# A nanobody against a YppF-like protein

The starting design is a nanobody modelled against a YppF-like protein from Anaerobacillus. Its CDR1 and CDR2 lie across the target helix bearing D26, L30 and V33, while CDR3 reaches target Y42 and K43. The target loop carrying Y60 and F61 rests against CDR1, CDR2 and the framework.

Target: MIVKMLIEKYILDKNDKPVNVNQLLDYATLCYVNNQLTIWQYKSLVKELMLRGATKPEFYFEELTPELTLQ

Starting design: QVQLQESGGGLVQTGGSLRLSCKASGRTSGIFFMAWSRQAPGKQREFVASIFPYYGDTYYSGSVKGRFTVSRDNAKETVYLQMNDLKPEDSAVYYCAAVLPPGASSPHGLYLYWGRGTQVTVSS

In silico complex, binder last:
Amino acid sequence: MIVKMLIEKYILDKNDKPVNVNQLLDYATLCYVNNQLTIWQYKSLVKELMLRGATKPEFYFEELTPELTLQ
Amino acid sequence: QVQLQESGGGLVQTGGSLRLSCKASGRTSGIFFMAWSRQAPGKQREFVASIFPYYGDTYYSGSVKGRFTVSRDNAKETVYLQMNDLKPEDSAVYYCAAVLPPGASSPHGLYLYWGRGTQVTVSS
């Protein structure tokens, strides 16, 4: 699966456009948990999204400040 | 390394409510993403809900949207699922899932961990 297809699926599911690549990384991970992606498709998407600037905190329970992330 | 413990399941009448908790423990510093899923007898495990870490936005499956609310308490390393207006078709084992990012020494690991599950039974 390529990033373009992921964006199309996101829009269909969320009925809204993704704001940034981190939302796409979250969505790809959701698709993986929901058995809609193989591990290989998921790893490929993660690699491509990281190349496009996706970043995640190492701790799920620690929130990023959106202003710091966007700057 | 990480342990996920679901709680709060039980027997409830149609129209009732339950609140599920998923406590993360162990090496929780590596947790990347958490979600709720469920599996009814004879069916595949299906996604239920997640709260995304970046903006705190939520995603729900169509079957539970408007009835279930996902939330988290970061200080307690716990994710919650508030289930209202329960229906018999919501009867399932509810699982908490966590995805850990690639480790420093293994960039290819994206490990999916499941808790032991908690049974929810909705009577007619």
């Amino acid at each position: 699966m390529i990033v373009k297809m992921l964006i199309e699926k996101y829009i269909l599911d969320k009925n809204d456009k993704p704001v940034n690549v981190n939302q796409l990384l979250d969505y790809a991970t959701l698709c993986y948990v929901n058995n809609q992606l193989t591990i290989w498709q998921y790893k490929s998407l993660v690699k491509e999204l990281m190349l496009r600037g996706a970043t995640k905190p190492e701790f799920y329970f620690e929130e990023l400040t959106p202003e710091l992330t966007l700057q | 390394q990480v342990q996920l413990q679901e709680s709060g399941g039980g027997l409830v009448q149609t129209g009732g409510s339950l609140r599920l908790s998923c406590k993360a423990s162990g090496r929780t510093s590596g947790i990347f993403f958490m979600a709720w899923s469920r599996q009814a007898p004879g069916k595949q495990r299906e996604f239920v809900a997640s709260i995304f870490p970046y903006y705190g936005d939520t995603y729900y499956s169509g079957s539970v949207k408007g009835r279930f609310t996902v939330s988290r308490d970061n200080a307690k390393e716990t994710v919650y699922l508030q289930m209202n207006d329960l229906k018999p078709e919501d009867s399932a084992v509810y699982y908490c899932a966590a995805v850990l990012p690639p480790g420093a020494s293994s960039p290819h690991g994206l490990y999916l961990y499941w808790g032991r599950g908690t049974q929810v039974t909705v009577s007619s």

Numbering is sequential along each chain, with no antibody scheme. All structures and changes in binding described here are predictions, not measurements. Each trial changes the binder and is compared with the best design so far.

## Trial 1

The change is F to Y at position 33, a CDR1 ring resting on target D26, T29, L30 and V33. Computed binding goes down sharply, and the complex cannot be placed reliably. This largely nonpolar patch probably has no room or partner for a hydroxyl.

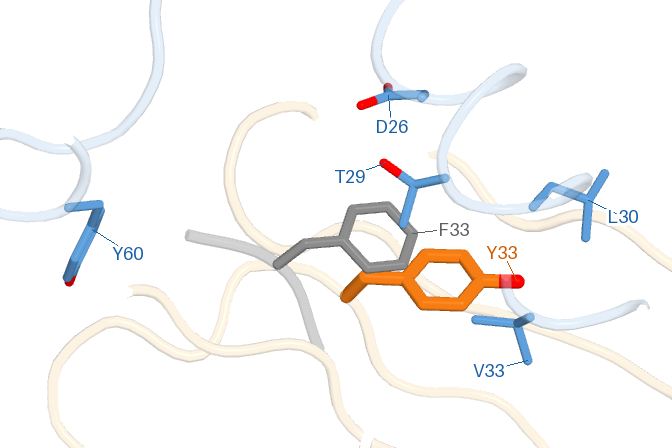
F to Y at position 33 by target D26, T29, L30 and V33, with the old side chain gray, the new one orange and the target blue. Dashes in these pictures mark polar contacts in a single prediction; the description keeps to bonds found in a majority of the models.

## Trial 2

In CDR3, valine touches target T29, and the change is V to H at position 99. The variant ranks far lower, with no dependable pose. Histidine may be too large and polar here.

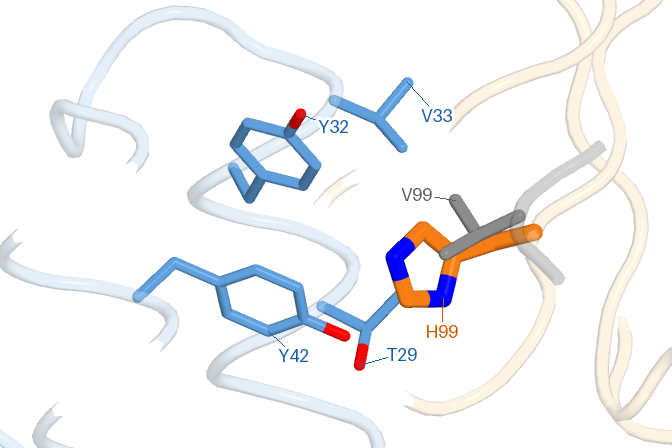
V to H at position 99, laid onto the earlier pose, near target T29, Y32, V33 and Y42.

## Trial 3

This trial pairs F to Y at position 52 with L to T at position 110. The phenylalanine contacts target D26 and L30, the leucine target Y42. The pair is inferior by the score, and its placement is uncertain. Both changes add polarity at hydrophobic contacts, so either could be responsible.

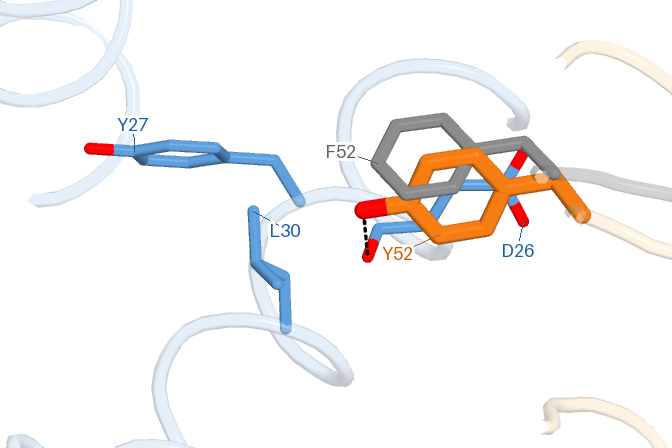
F to Y at position 52, with target D26, Y27 and L30.

## Trial 4

The change is Y to R at position 54, where the CDR2 tyrosine lies against target N22 and L64. The design is predicted to bind more tightly, and arginine is kept. In a shifted pose, it forms a salt bridge with target D26, hydrogen-bonds to N22 and the T55 backbone, and contacts P57. A long, positive hydrogen-bond donor seems well suited to this acidic, polar spot.

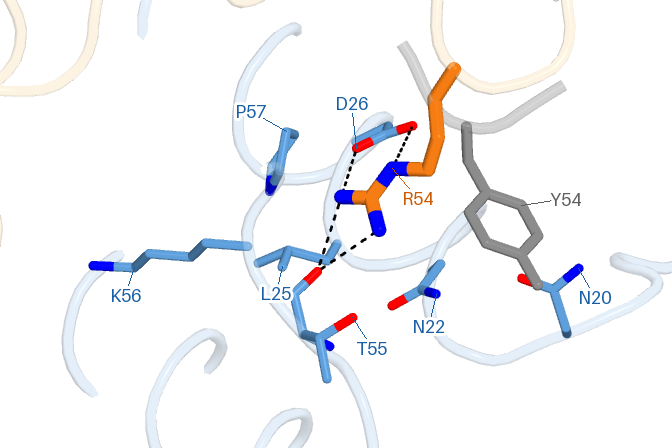
Y to R at position 54 among target N22, D26, T55 and P57.

## Trial 5

Y to F at position 59 comes with P to N at position 101. The tyrosine sits against target Y10, K14, Y27 and L30; the proline has no stable contact. Computed binding goes up, and both are carried forward. The pose shifts, phenylalanine adds target D13 to the old contacts, and asparagine grazes target K56. The hydroxyl appears dispensable, but neither change can be credited alone.

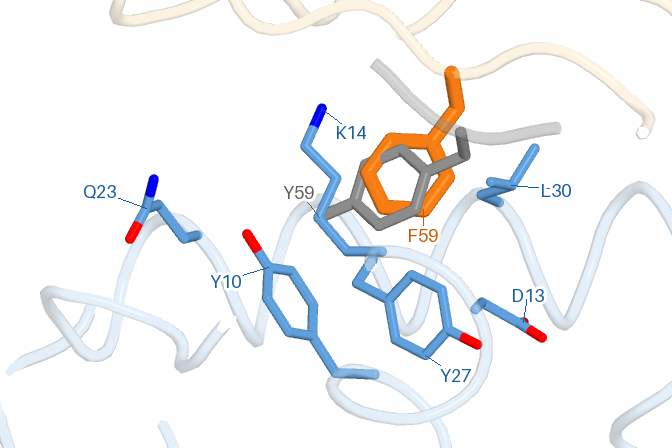
Y to F at position 59, with target Y10, D13, K14, Y27 and L30.

## Trial 6

The changes are S to V at position 29, F to L at position 32 and F to A at position 59. Serine skims target E58 and F59, binder F32 touches target P57, and binder F59 holds the patch just described. The combination ranks lower. Valine meets target F59 and leucine meets target K56 and P57, but alanine only brushes target K14 and L30. Losing the ring at 59 is a plausible cost, though not isolated.

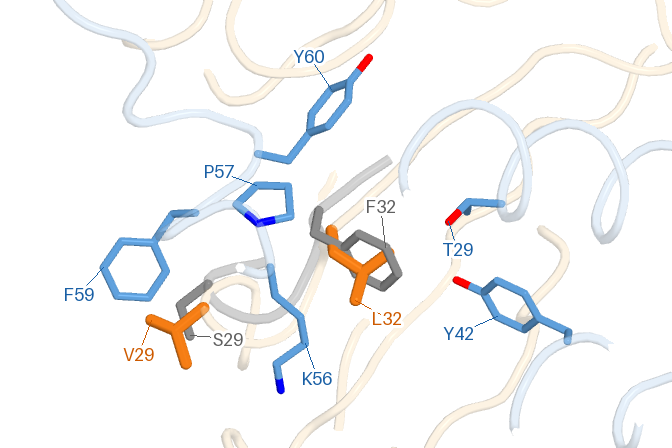
F to L at position 32 and S to V at position 29, near target K56, P57 and F59.

## Trial 7

Next is I to F at position 31, which lies against target Y60 and shares a backbone hydrogen bond with it. Predicted binding is weaker. The pose moves, phenylalanine only grazes target P57, and binder M34 and I51 also lose Y60. The larger ring probably unseats the target loop.

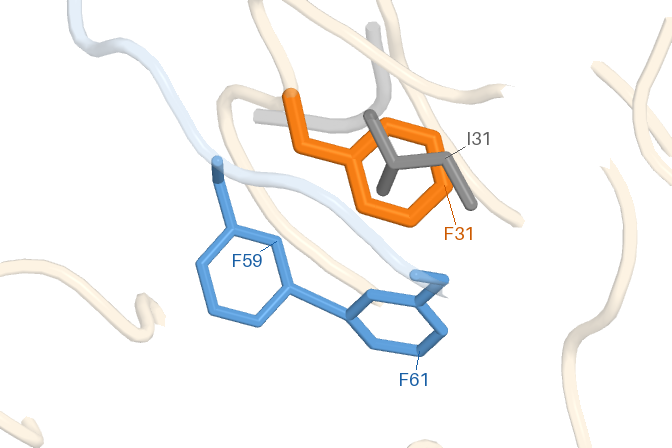
I to F at position 31, with the old binder laid onto the new pose, near target F59 and F61.

## Trial 8

The change is I to E at position 51, whose backbone hydrogen-bonds to target Y60. Computed binding goes down. The bond disappears and glutamate scarcely reaches Y60. A charge beside this aromatic residue may disturb the local packing that positions the backbone.

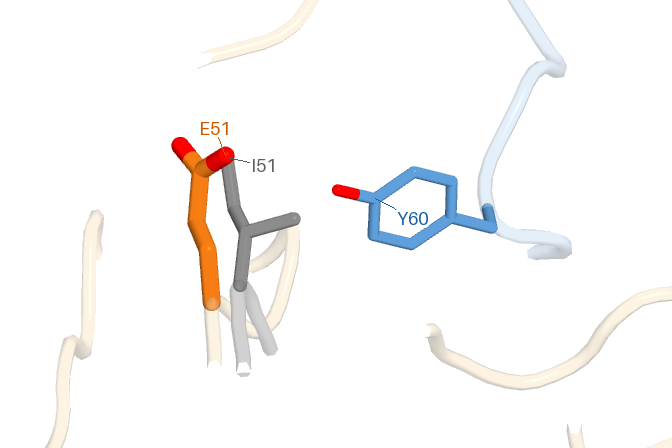
I to E at position 51 beside target Y60.

## Trial 9

This trial combines F to L at position 33, I to L at position 51 and F to Y at position 59. The old residues contact, respectively, target T29, L30 and V33; target Y60; and the patch around target Y10 and Y27. The result is inferior by the score. Binder L51 keeps its backbone bond, but L33 loses target V33, and Y59 loses target Y10 and D13. Thinner packing could explain this, without singling out one change.

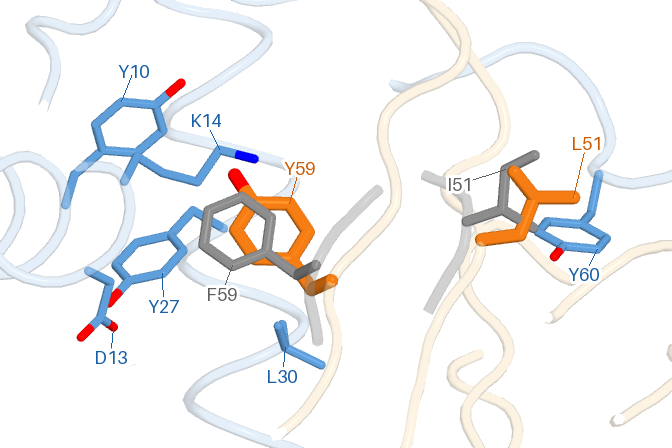
F to Y at position 59 and I to L at position 51, with target Y10, Y27, L30 and Y60.

## Trial 10

In CDR2, aspartate hydrogen-bonds to target Q23, and the change is D to E at position 57. This design ranks higher and becomes the best design so far. Glutamate keeps that bond, adds one to target Y10 and lies against both residues. The extra methylene likely gives the same charge a more useful reach.

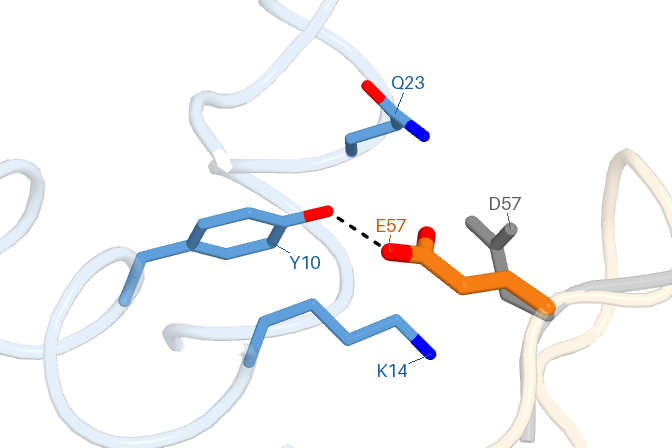
D to E at position 57, with target Y10, K14 and Q23.

## Trial 11

The changes are F to I at position 32, H to W at position 108 and Y to P at position 111. Phenylalanine touches target P57, the histidine backbone bonds to target K43, and tyrosine has no lasting contact. The variant is predicted to bind much more weakly. Isoleucine retains P57, tryptophan merely skims target Y32, I39 and K43, and proline stays clear of the target. Proline restricts the backbone and may distort CDR3.

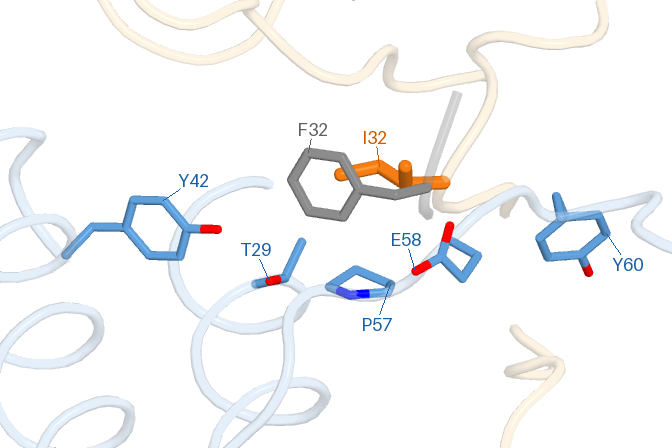
F to I at position 32 near target P57, E58 and Y60.

## Trial 12

Here F to I at position 32 and Y to P at position 111 come alone, again replacing a contact with target P57 and a residue without a steady partner. Computed binding goes down steeply. Isoleucine only brushes target E58 and Y60, and proline again finds no partner. This large loss needs no tryptophan at 108, but either remaining change could cause it.

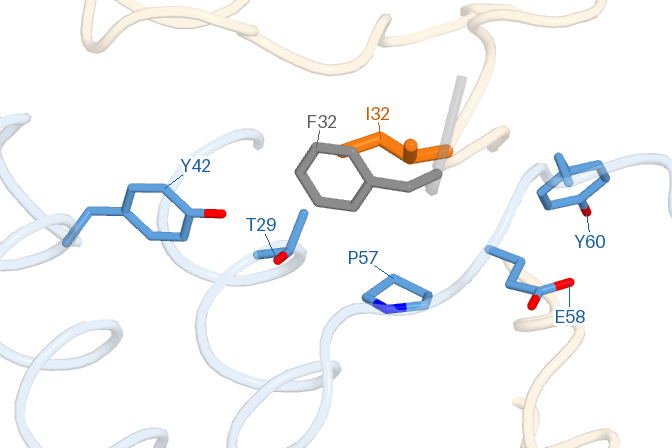
F to I at position 32, with target T29, Y42, P57, E58 and Y60.

## Trial 13

The change is G to Q at position 56, a CDR2 glycine with no regular target contact. The design ranks lower. Glutamine makes no steady contact either, yet the pose shifts and binder F52 and P53 lose target Y27 and D26, respectively. The loop may need a backbone shape that glycine adopts easily.

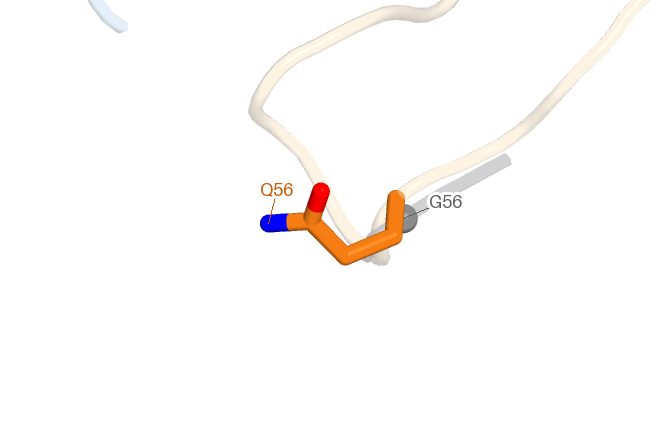
G to Q at position 56, with no target residue near enough to draw.

## Trial 14

T to K at position 28 joins F to T at position 52 and R to I at position 54. Threonine grazes target F59, phenylalanine covers target D26, Y27 and L30, and arginine holds its polar network around D26. The variant is far inferior by the score. In a shifted pose, lysine and isoleucine have no stable partners, and binder T52 keeps only D26. Removing both the ring and the salt bridge probably costs CDR2 much of its grip.

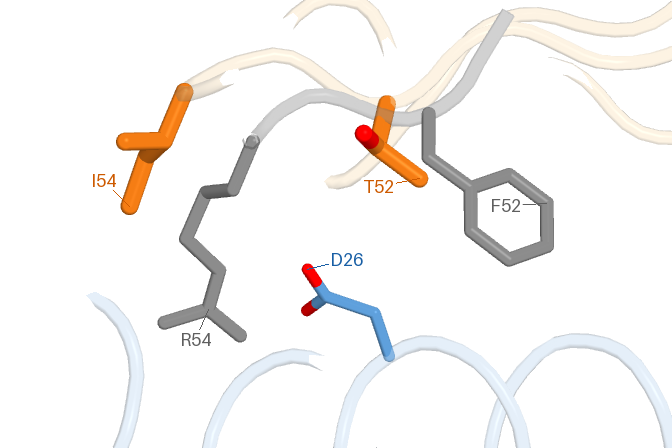
R to I at position 54 and F to T at position 52 near target D26, with the old binder laid onto the new pose.

## Trial 15

The changes are F to W at position 33 and P to Y at position 53. Phenylalanine rests on target T29, L30 and V33, proline on target D26, P57 and Y60. Predicted binding is much weaker. Tryptophan keeps L30 and V33, tyrosine has no steady contact, and the shifted pose separates binder I31 and M34 from target Y60. The added bulk, or the loss of proline's rigidity, may be responsible.

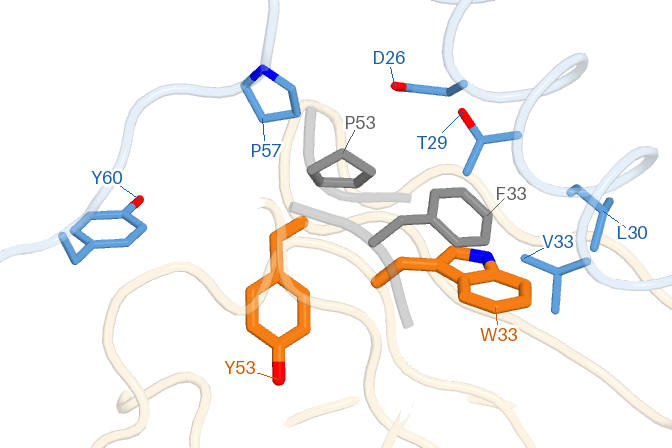
F to W at position 33 and P to Y at position 53 among target D26, L30, V33, P57 and Y60.

## Trial 16

Leucine in CDR3 leans on target V33, and the change is L to P at position 112. Computed binding goes down. Proline hardly reaches V33, suggesting a cost from lost hydrophobic contact or a constrained backbone.

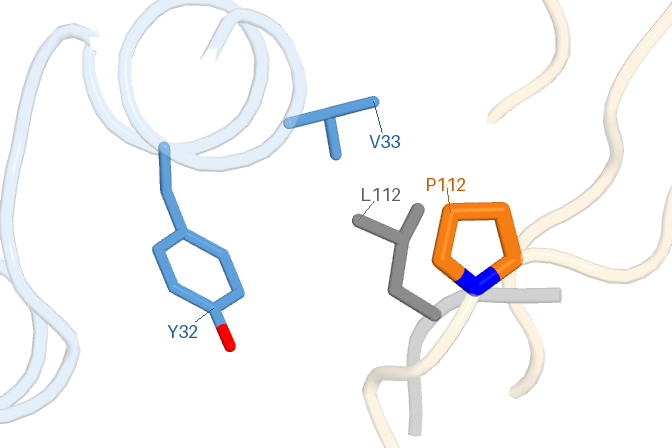
L to P at position 112 beside target Y32 and V33.

## Trial 17

The change is A to Y at position 97, in faint contact with target V33. The variant ranks lower. Tyrosine only skims target V33 and N34, while binder F33 loses V33. The ring seems to crowd its neighbours without adding useful packing.

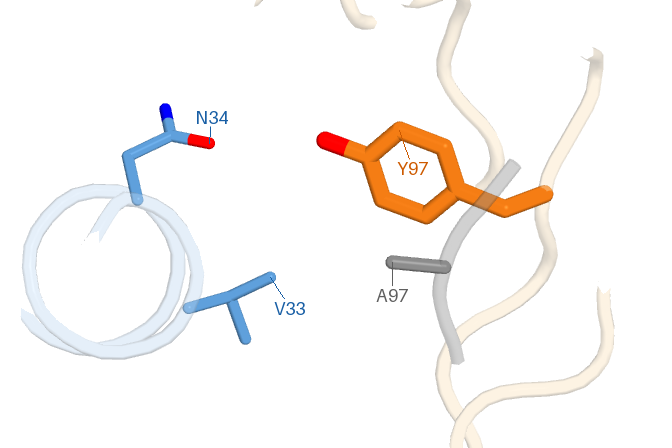
A to Y at position 97 beside target V33 and N34.

## Trial 18

This trial combines S to T at position 29, F to I at position 32 and H to W at position 108. Serine skims target E58 and F59, phenylalanine touches target P57, and the histidine backbone bonds to target K43. The design is superior by the score, and all three are kept. Threonine meets target E63, isoleucine touches target P57 and F59, and tryptophan lies along target Y42, K43, V46 and K47.

Broader packing probably helps, although no change is isolated. Since I32 and W108 also appeared in trial 11, proline at 111 becomes the likelier cause of the losses in trials 11 and 12, unless the new threonine compensates here.

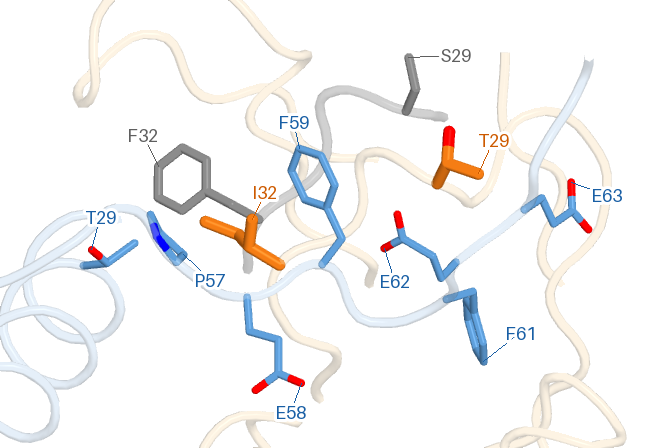
F to I at position 32 and S to T at position 29, near target P57, F59 and E63.

## The final design

The best design overall comes from trial 18. It ranks far higher than the start, with a confidently modelled interface, and carries binder T29, I32, R54, E57, F59, N101 and W108.

Final sequence: QVQLQESGGGLVQTGGSLRLSCKASGRTTGIIFMAWSRQAPGKQREFVASIFPRYGETFYSGSVKGRFTVSRDNAKETVYLQMNDLKPEDSAVYYCAAVLNPGASSPWGLYLYWGRGTQVTVSS

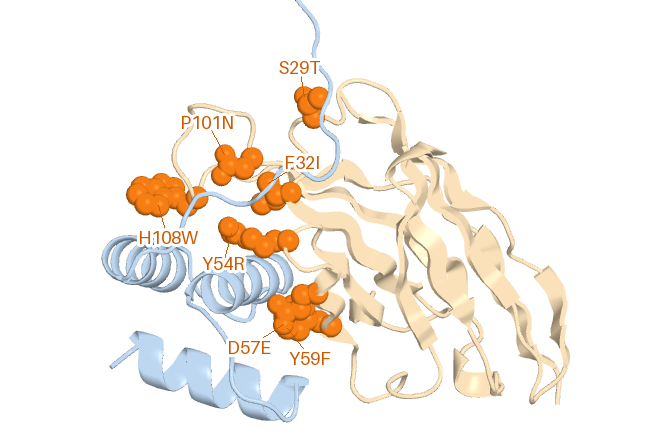
The final complex, with the target pale blue, the binder pale orange and side chains that differ from the start as orange spheres.

## What this target wants

The predictions favor a closely fitted hydrophobic centre: phenylalanines at binder positions 33, 52 and 59 over the target surface around Y27, L30 and V33, with alanine at 97, valine at 99 and leucine at 112. Target Y60 and F61 are best held by compact nonpolar residues, including binder I31, M34 and I51.

The clearest computed gains are polar and come from long side chains: arginine at 54 for target D26, N22 and T55, and glutamate at 57 for target Y10 and Q23. Tryptophan at 108 suits the helix around target V46, though its support comes only from a combination.

The predictions argue against a hydroxyl at 33, histidine at 99, a negative charge at 51, large rings at 31 or 97, and proline at 112 and probably 111. They also favor keeping glycine at 56, even though it makes no steady contact with the target.